# Mutations in a minibinder against a PASTA domain-containing protein

The target was a PASTA domain-containing protein.

Target sequence: MKAILLAATLSLALVSTAYAQSFPAELTQLGIVAGMPYAKAKRLLDAAGWQAKPAQGAPESLEGFPEVGCQKDGKQCATTFEKDGQQITVRLGTTLAGQPFVQSAD

Starting binder sequence: SKEFRKFLKSLEKTFLKNFEKALEESIDAADEVEMRIYAIFDALLENKEYSKSQKRRVERLKERVKRRMRRNIERYLRRLKRLGLKPKRRQ

The two are predicted to dock like this:
């Protein structure tokens, strides 16, 4: 009982800490969090005036999202957004059903 | 160690039950649960109080949970295909 209760509490705290430490304030202010579907995050960034840079030098891109640059085998996908000389790189994971989601940003 | 393994077994059971229930509602609901499951595993793997051995067990569990979730999605999609249905979506 105590071990299960402690682990549940620890998991919630660890998830909150990891999310807070991995995100730029500019994204947090837009309500973007890890786990958000990429399409939604892109719409929020677009609406706030961020522009996705073309995926230069990446051997592959993501279907339906030409701005997303991936390494070979569709791994390590990311999009770089730019606004007023600032850049933010959003790194993506993919669910088992194939939906891209925000994994991290810096 | 025995309590840690019981914790991991309980976690596996809870994660798969929640994923299966979400998949019965929609593919988007299942995606949300899956993303939450990954975030919890990532948080556990970043816990500095776990030993190397404990983190290896967490990683093995994460991979097993992913395999089980993949099987569930494949069964779900095959069932829908047999019925001539499309997966439910939110958007």

All structures and effects on binding below are a prediction model's estimates, presumably reasonable but never measured.

## Ala43Ile + Met69Phe

Compared with the starting sequence, the Ala43Ile + Met69Phe variant was predicted to bind more weakly. Both mutations added hydrophobic bulk, in binder helices 2 and 3 respectively. Neither sequence could be placed reliably on the target, so no contact explained the loss. The start remained the parent sequence, on which the next variant was built.

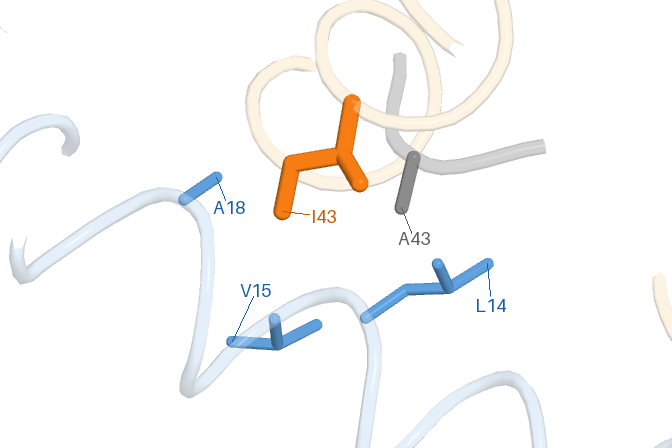
Ala43Ile, with the old side chain in gray, the new one in orange, and target Leu14, Val15 and Ala18 in blue. Dashes in these pictures mark polar contacts in a single prediction; the text counts only contacts that most of the models share.

## Asp31Met + Ile40Arg

The model suggested that Asp31Met + Ile40Arg left affinity lower than before. Helix 2 lost a negative charge at one position and gained a positive charge at another. The binding geometry was still uncertain, leaving the cause unknown, and neither mutation was kept.

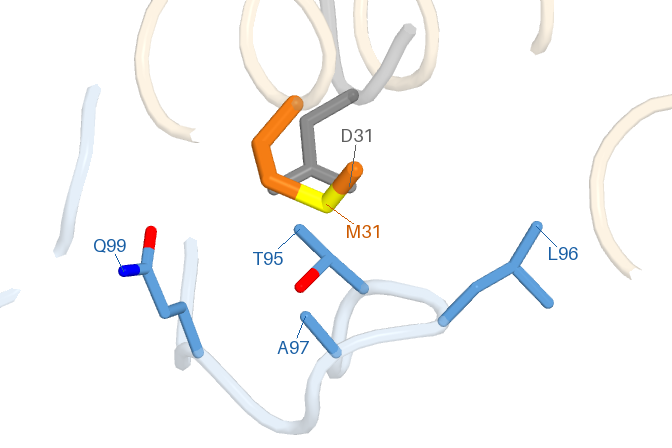
Asp31Met with target Thr95, Leu96, Ala97 and Gln99.

## Ile73Phe

Ile73Phe came out stronger than the parent sequence in predicted binding. The binder now adopted a well-defined position, with its Phe73, in helix 3, resting against target Leu96 and Ala97. The broad aromatic ring plausibly covered this nonpolar patch well enough to settle an otherwise marginal interface. This variant became the parent sequence.

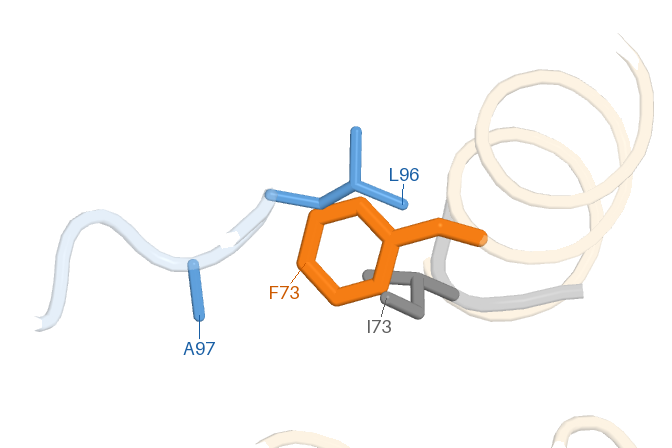
Ile73Phe with target Leu96 and Ala97.

## Phe19Tyr + Met35Arg

The Phe19Tyr + Met35Arg variant was predicted to bind tighter than the parent sequence. In helix 2, Arg35 kept methionine's contacts with target Gly35, Pro37, Thr95 and Phe101, and added hydrogen bonds to the target's Gly35 backbone and Gln99. Arginine can do both because its long aliphatic stem ends in hydrogen-bond donors. In helix 1, Tyr19 only grazed target Leu96, against which phenylalanine had packed. Neither mutation could be credited alone, and both were carried forward.

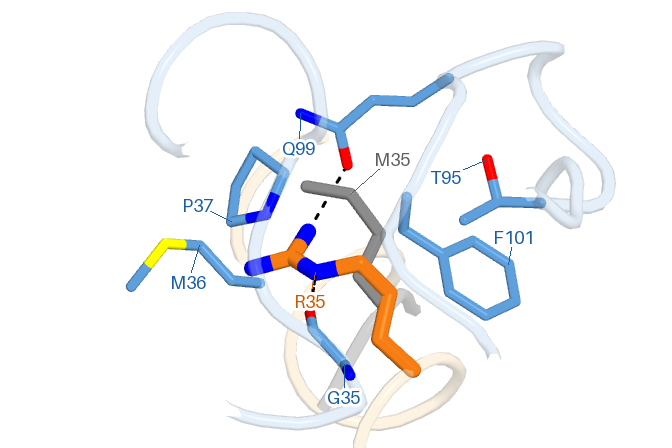
Met35Arg with target Gly35, Pro37, Thr95, Gln99 and Phe101.

## Glu34Asn

According to the model, Glu34Asn left affinity far lower than before. Binder Glu34, in helix 2, had lain against target Thr95 and Leu96 and hydrogen-bonded to the Leu96 backbone. With asparagine, the binder no longer had a reliable placement. Asparagine is neutral and one methylene shorter, and probably could not reach that backbone. Glu34 was retained.

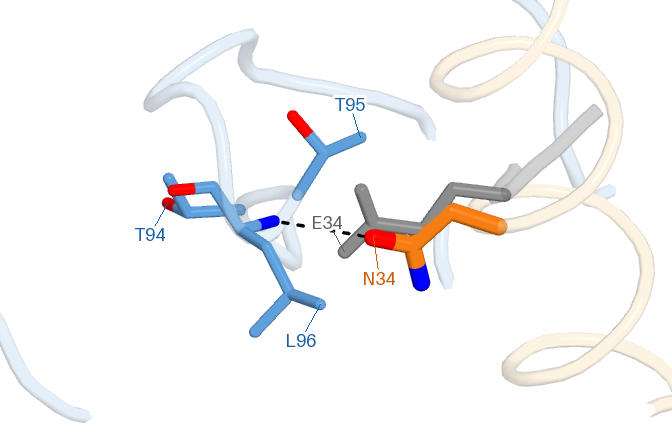
Glu34Asn with target Thr94, Thr95 and Leu96.

## Arg35Tyr + Glu46Tyr

Against the parent sequence, predicted binding for Arg35Tyr + Glu46Tyr was weaker. Binder Tyr35 still met target Gly35, Pro37 and Phe101 but lacked arginine's hydrogen bonds and its contact with Thr95. Farther along helix 2, Tyr46 leaned on target Tyr19, whereas glutamate had only brushed target Ser22. The binder also shifted, perhaps to accommodate one of the rigid rings. Both mutations were dropped.

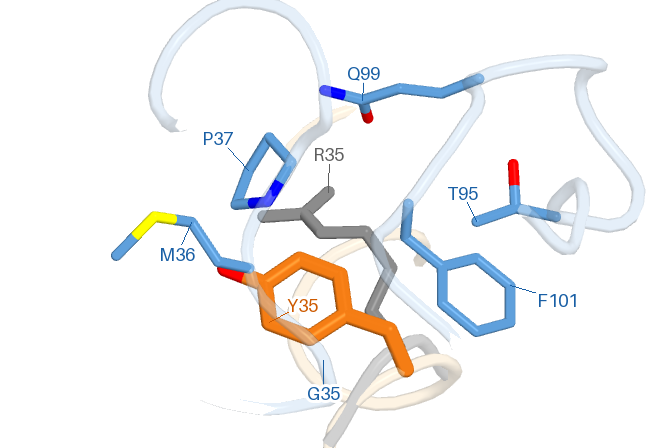
Arg35Tyr with target Gly35, Pro37, Thr95, Gln99 and Phe101.

## Glu59Arg + Phe73Ile

The Glu59Arg + Phe73Ile variant and the parent sequence were predicted to bind about equally. Binder position 59, in helix 3, had no consistent target contact with either side chain. Ile73 kept target Ala97 but lost Leu96 as the binder moved. Phenylalanine thus seemed less necessary than it had at the start, possibly because Tyr19, Arg35 or the new Arg59 in the binder compensated. The parent sequence stayed, with Phe73.

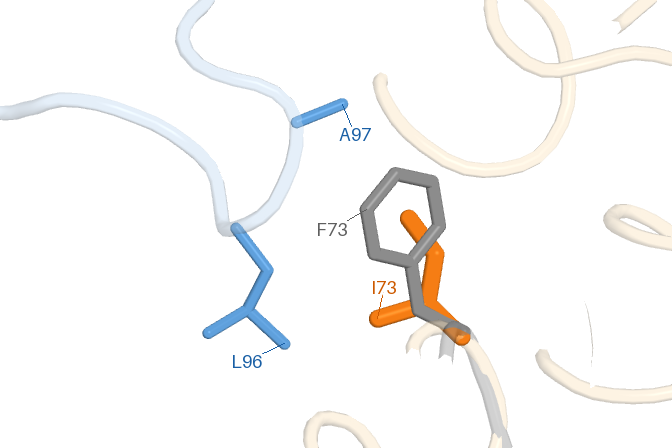
Phe73Ile with target Leu96 and Ala97.

## Lys21Tyr + Glu34Gln

The model put affinity lower after Lys21Tyr + Glu34Gln. Binder Gln34 preserved the contacts with target Thr95 and Leu96, including the backbone hydrogen bond, and binder Arg35 gained packing against target Gln99. In helix 1, lysine's contact with target Ile4 gave way to tyrosine's faint contact with target Met1 and Lys2. Either that exchange or the loss of glutamate's charge could have been responsible. Neither mutation was kept.

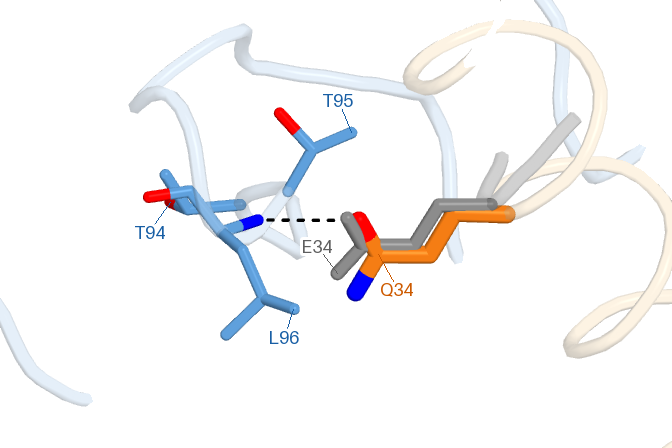
Glu34Gln with target Thr94, Thr95 and Leu96.

## Ile40Trp

Ile40Trp was roughly equivalent to the parent sequence in predicted affinity. Binder Ile40, in helix 2, had rested on target Val15, while tryptophan met target Leu10 in an altered binding position. One hydrophobic contact apparently replaced another without net benefit, and Ile40 stayed.

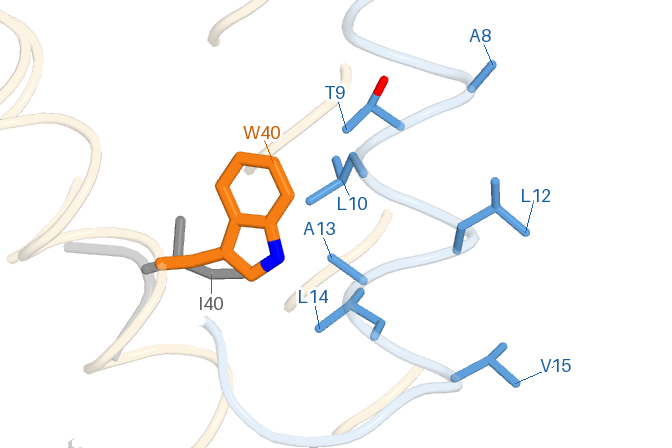
Ile40Trp with target residues including Leu10, Leu12, Leu14 and Val15.

## Asn18Ser + Glu34Gln

The Asn18Ser + Glu34Gln variant was expected to bind more weakly than the parent sequence. In helix 1, Ser18 lost asparagine's marginal contacts with target Ile4 and Ala8. Binder Gln34 again kept glutamate's packing and its hydrogen bond to the target Leu96 backbone. Both glutamine variants had now lost ground, suggesting a preference for the charged carboxylate, generally a stronger hydrogen-bond acceptor, although neither isolated that mutation. The parent sequence was unchanged.

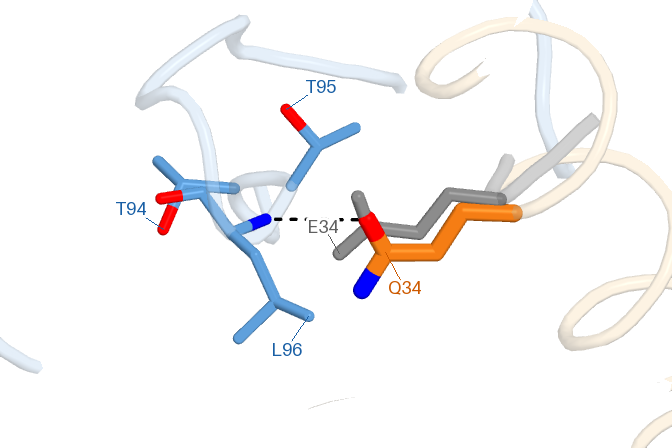
Glu34Gln alongside target Thr94, Thr95 and Leu96.

## Glu25Leu + Arg35Ala

The model suggested that Glu25Leu + Arg35Ala left affinity about where it was. In helix 1, Leu25 made less contact with target Met1 than glutamate had. Binder Ala35 lost arginine's hydrogen bonds and its reach to target Pro37 and Thr95, but still sat against Gly35 and Phe101. Neighbouring binder Arg36 gained contact with target Gly35, which may have compensated. Arginine's hydrogen bonds at position 35 therefore looked dispensable, though the variant was not adopted.

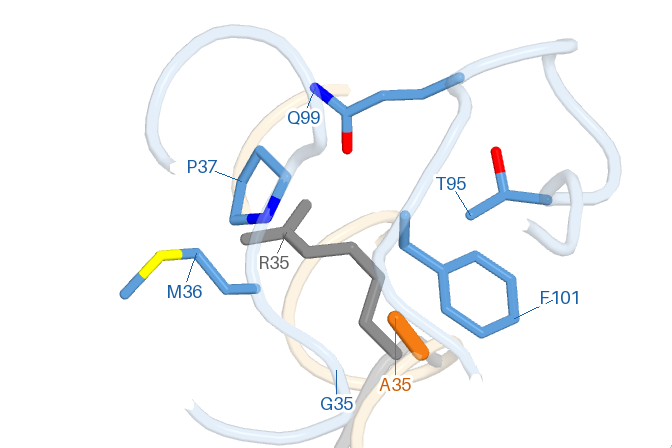
Arg35Ala with target Gly35, Pro37, Thr95, Gln99 and Phe101.

## Met69Tyr + Phe73Leu

Met69Tyr + Phe73Leu was weaker than the parent sequence in computed binding. In helix 3, position 69 only skimmed target Leu96 before and after, and Leu73 contacted target Leu96 and Ala97 just as phenylalanine had. The binder shifted, but the unchanged partners offered no clear explanation for the loss. Both mutations were set aside.

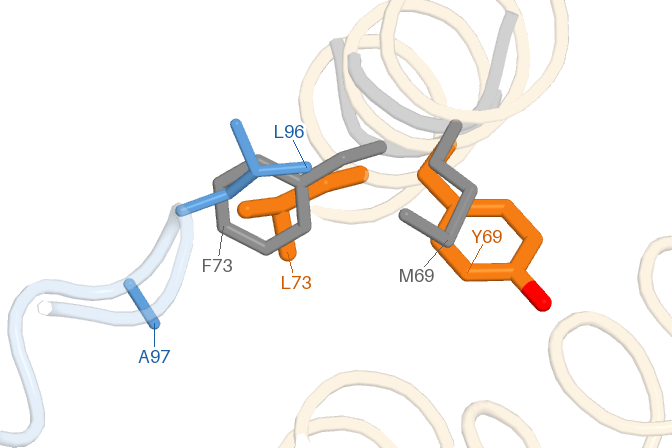
Met69Tyr + Phe73Leu with target Leu96 and Ala97.

## Tyr19Val + Asp31Ser

Relative to the parent sequence, the Tyr19Val + Asp31Ser variant was predicted to bind far more weakly. Binder Asp31 had hydrogen-bonded to target Thr95 and packed against Thr95 and Gln99; serine kept only the Thr95 packing. Binder Val19 lost tyrosine's light touch on target Leu96. The binder moved, and its Arg35 gained packing against target Gln99. The missing hydrogen bond was a plausible cause, but so was the lost bulk in helix 1. Neither mutation was retained.

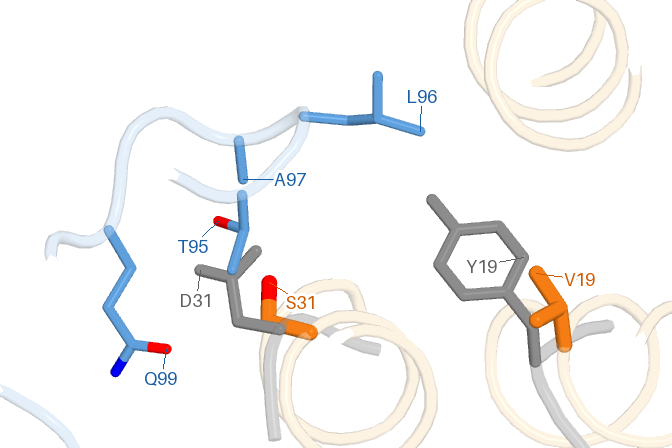
Tyr19Val + Asp31Ser with target Thr95, Leu96, Ala97 and Gln99.

## Arg35Ser

In the model, Arg35Ser left affinity essentially unchanged. Serine kept a hydrogen bond to the target Gly35 backbone and contact with target Gly35 and Phe101, while giving up Pro37, Thr95 and Gln99. This single mutation suggested that arginine's charge and longer reach added little overall, perhaps because ordering and desolvating a flexible, charged side chain carries a cost. Arg35 remained in the parent sequence.

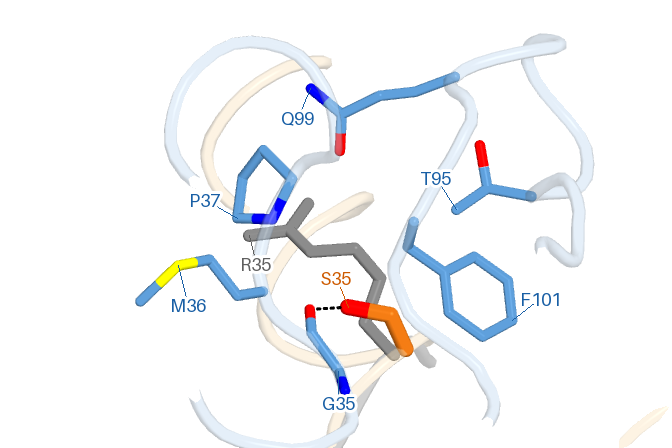
Arg35Ser with target Gly35, Pro37, Thr95, Gln99 and Phe101.

## Ile27Trp + Ile40Arg

Predicted binding for Ile27Trp + Ile40Arg was much weaker than for the parent sequence. In helix 2, Ile27 had lightly touched target Ala97 and Ile40 had lain against target Val15. After the mutations, the model could not settle on a binding geometry. Both variants containing Arg40 had lost ground, consistent with a charge being unwelcome beside a nonpolar target helix, but bulky Trp27 could also have interfered. The pair was discarded.

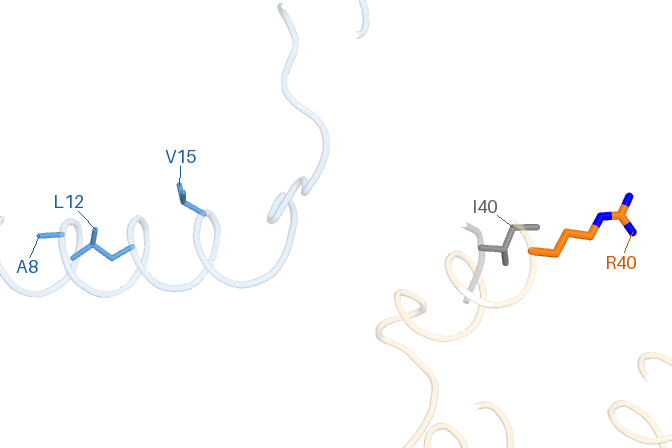
Ile40Arg with target Ala8, Leu12 and Val15.

## Ala39Val + Arg89Lys

The Ala39Val + Arg89Lys variant was computed to bind tighter than the parent sequence. In helix 2, Val39 contacted target Ala34 as alanine had, and its extra methyl groups may have filled the space more snugly. In a binder loop, Lys89 lost arginine's glancing contact with target Ala97. Valine offered the more direct explanation, but the mutations were not tested separately. Both entered the parent sequence.

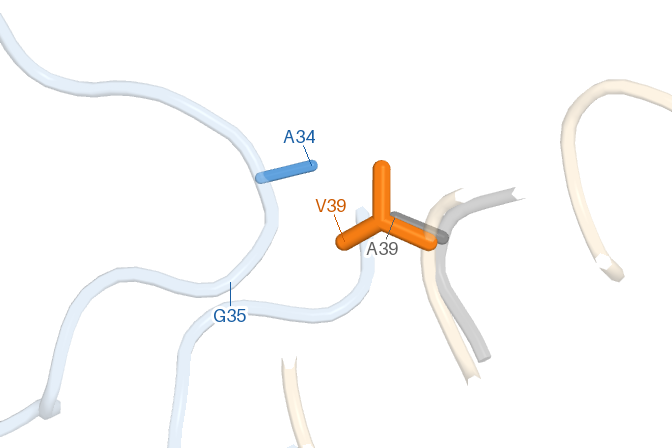
Ala39Val with target Ala34 and Gly35.

## Ala43Met

The model indicated that Ala43Met left affinity about where it had been. Binder Ala43, in helix 2, had scarcely reached target Val15, Tyr19 and Gln21. The longer methionine settled against target Val15 and Tyr19, but the binder also shifted, possibly offsetting the added packing. Ala43 was retained.

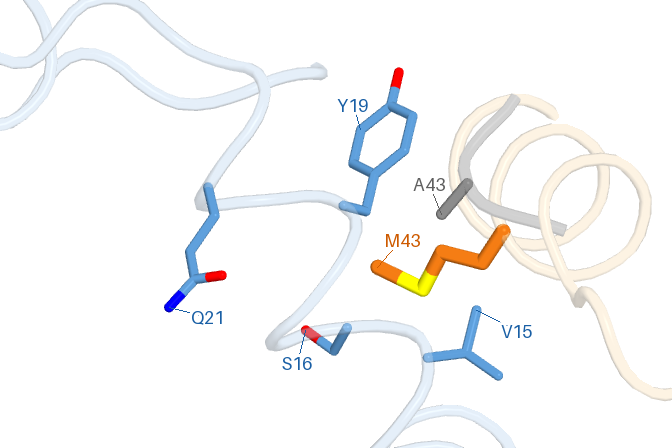
Ala43Met with target Val15, Ser16, Tyr19 and Gln21.

## Phe19Tyr + Met35Arg + Ala39Val + Ile73Phe + Arg89Lys

The best design overall carried these five mutations. It was predicted to bind far better than the start, and its interface was modelled with confidence.

Final binder sequence: SKEFRKFLKSLEKTFLKNYEKALEESIDAADEVERRIYVIFDALLENKEYSKSQKRRVERLKERVKRRMRRNFERYLRRLKRLGLKPKKRQ

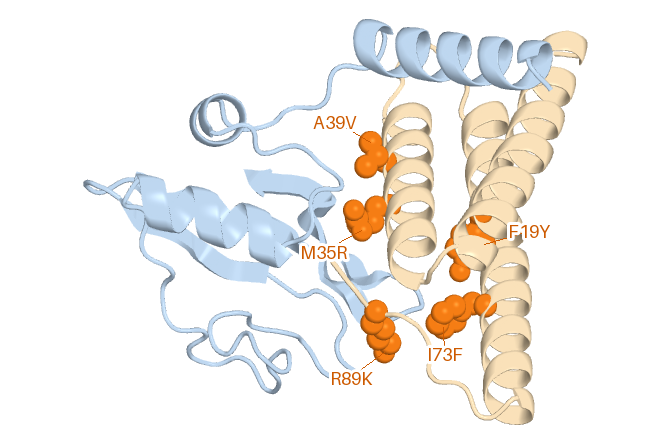
The whole final complex, with the target in pale blue, the binder in pale orange and the side chains that differ from the start as orange spheres.

## What this target wants from a binder

The predictions favored a binder whose helix 2 presented hydrogen-bonding side chains to target Thr95 and Leu96. Binder Glu34 had the clearest support: asparagine was very costly, and both glutamine variants fell behind, so length and probably charge mattered. Binder Asp31 bonded to target Thr95 and also appeared worth preserving, although it was never changed alone.

Nonpolar packing surrounded these bonds. Binder Phe73 covered target Leu96 and Ala97, and binder Arg70 also lay against Leu96. Binder Tyr38 met target Phe101, and the compact, hydrophobic Val39 met target Ala34. Phenylalanine was the best-supported choice at position 73, though isoleucine was tolerated in one later pairing. Positions 38 and 70 were never varied. Binder position 35, facing target Gly35 and Phe101, accepted arginine, serine or alanine.

The predictions argued against shortening binder Glu34 and, less certainly because the mutations came in pairs, against Val19, Trp27, Ser31, Tyr35 and Arg40 in the binder. Larger hydrophobic side chains at binder positions 40 and 43 brought no predicted gain, even when they made new contacts.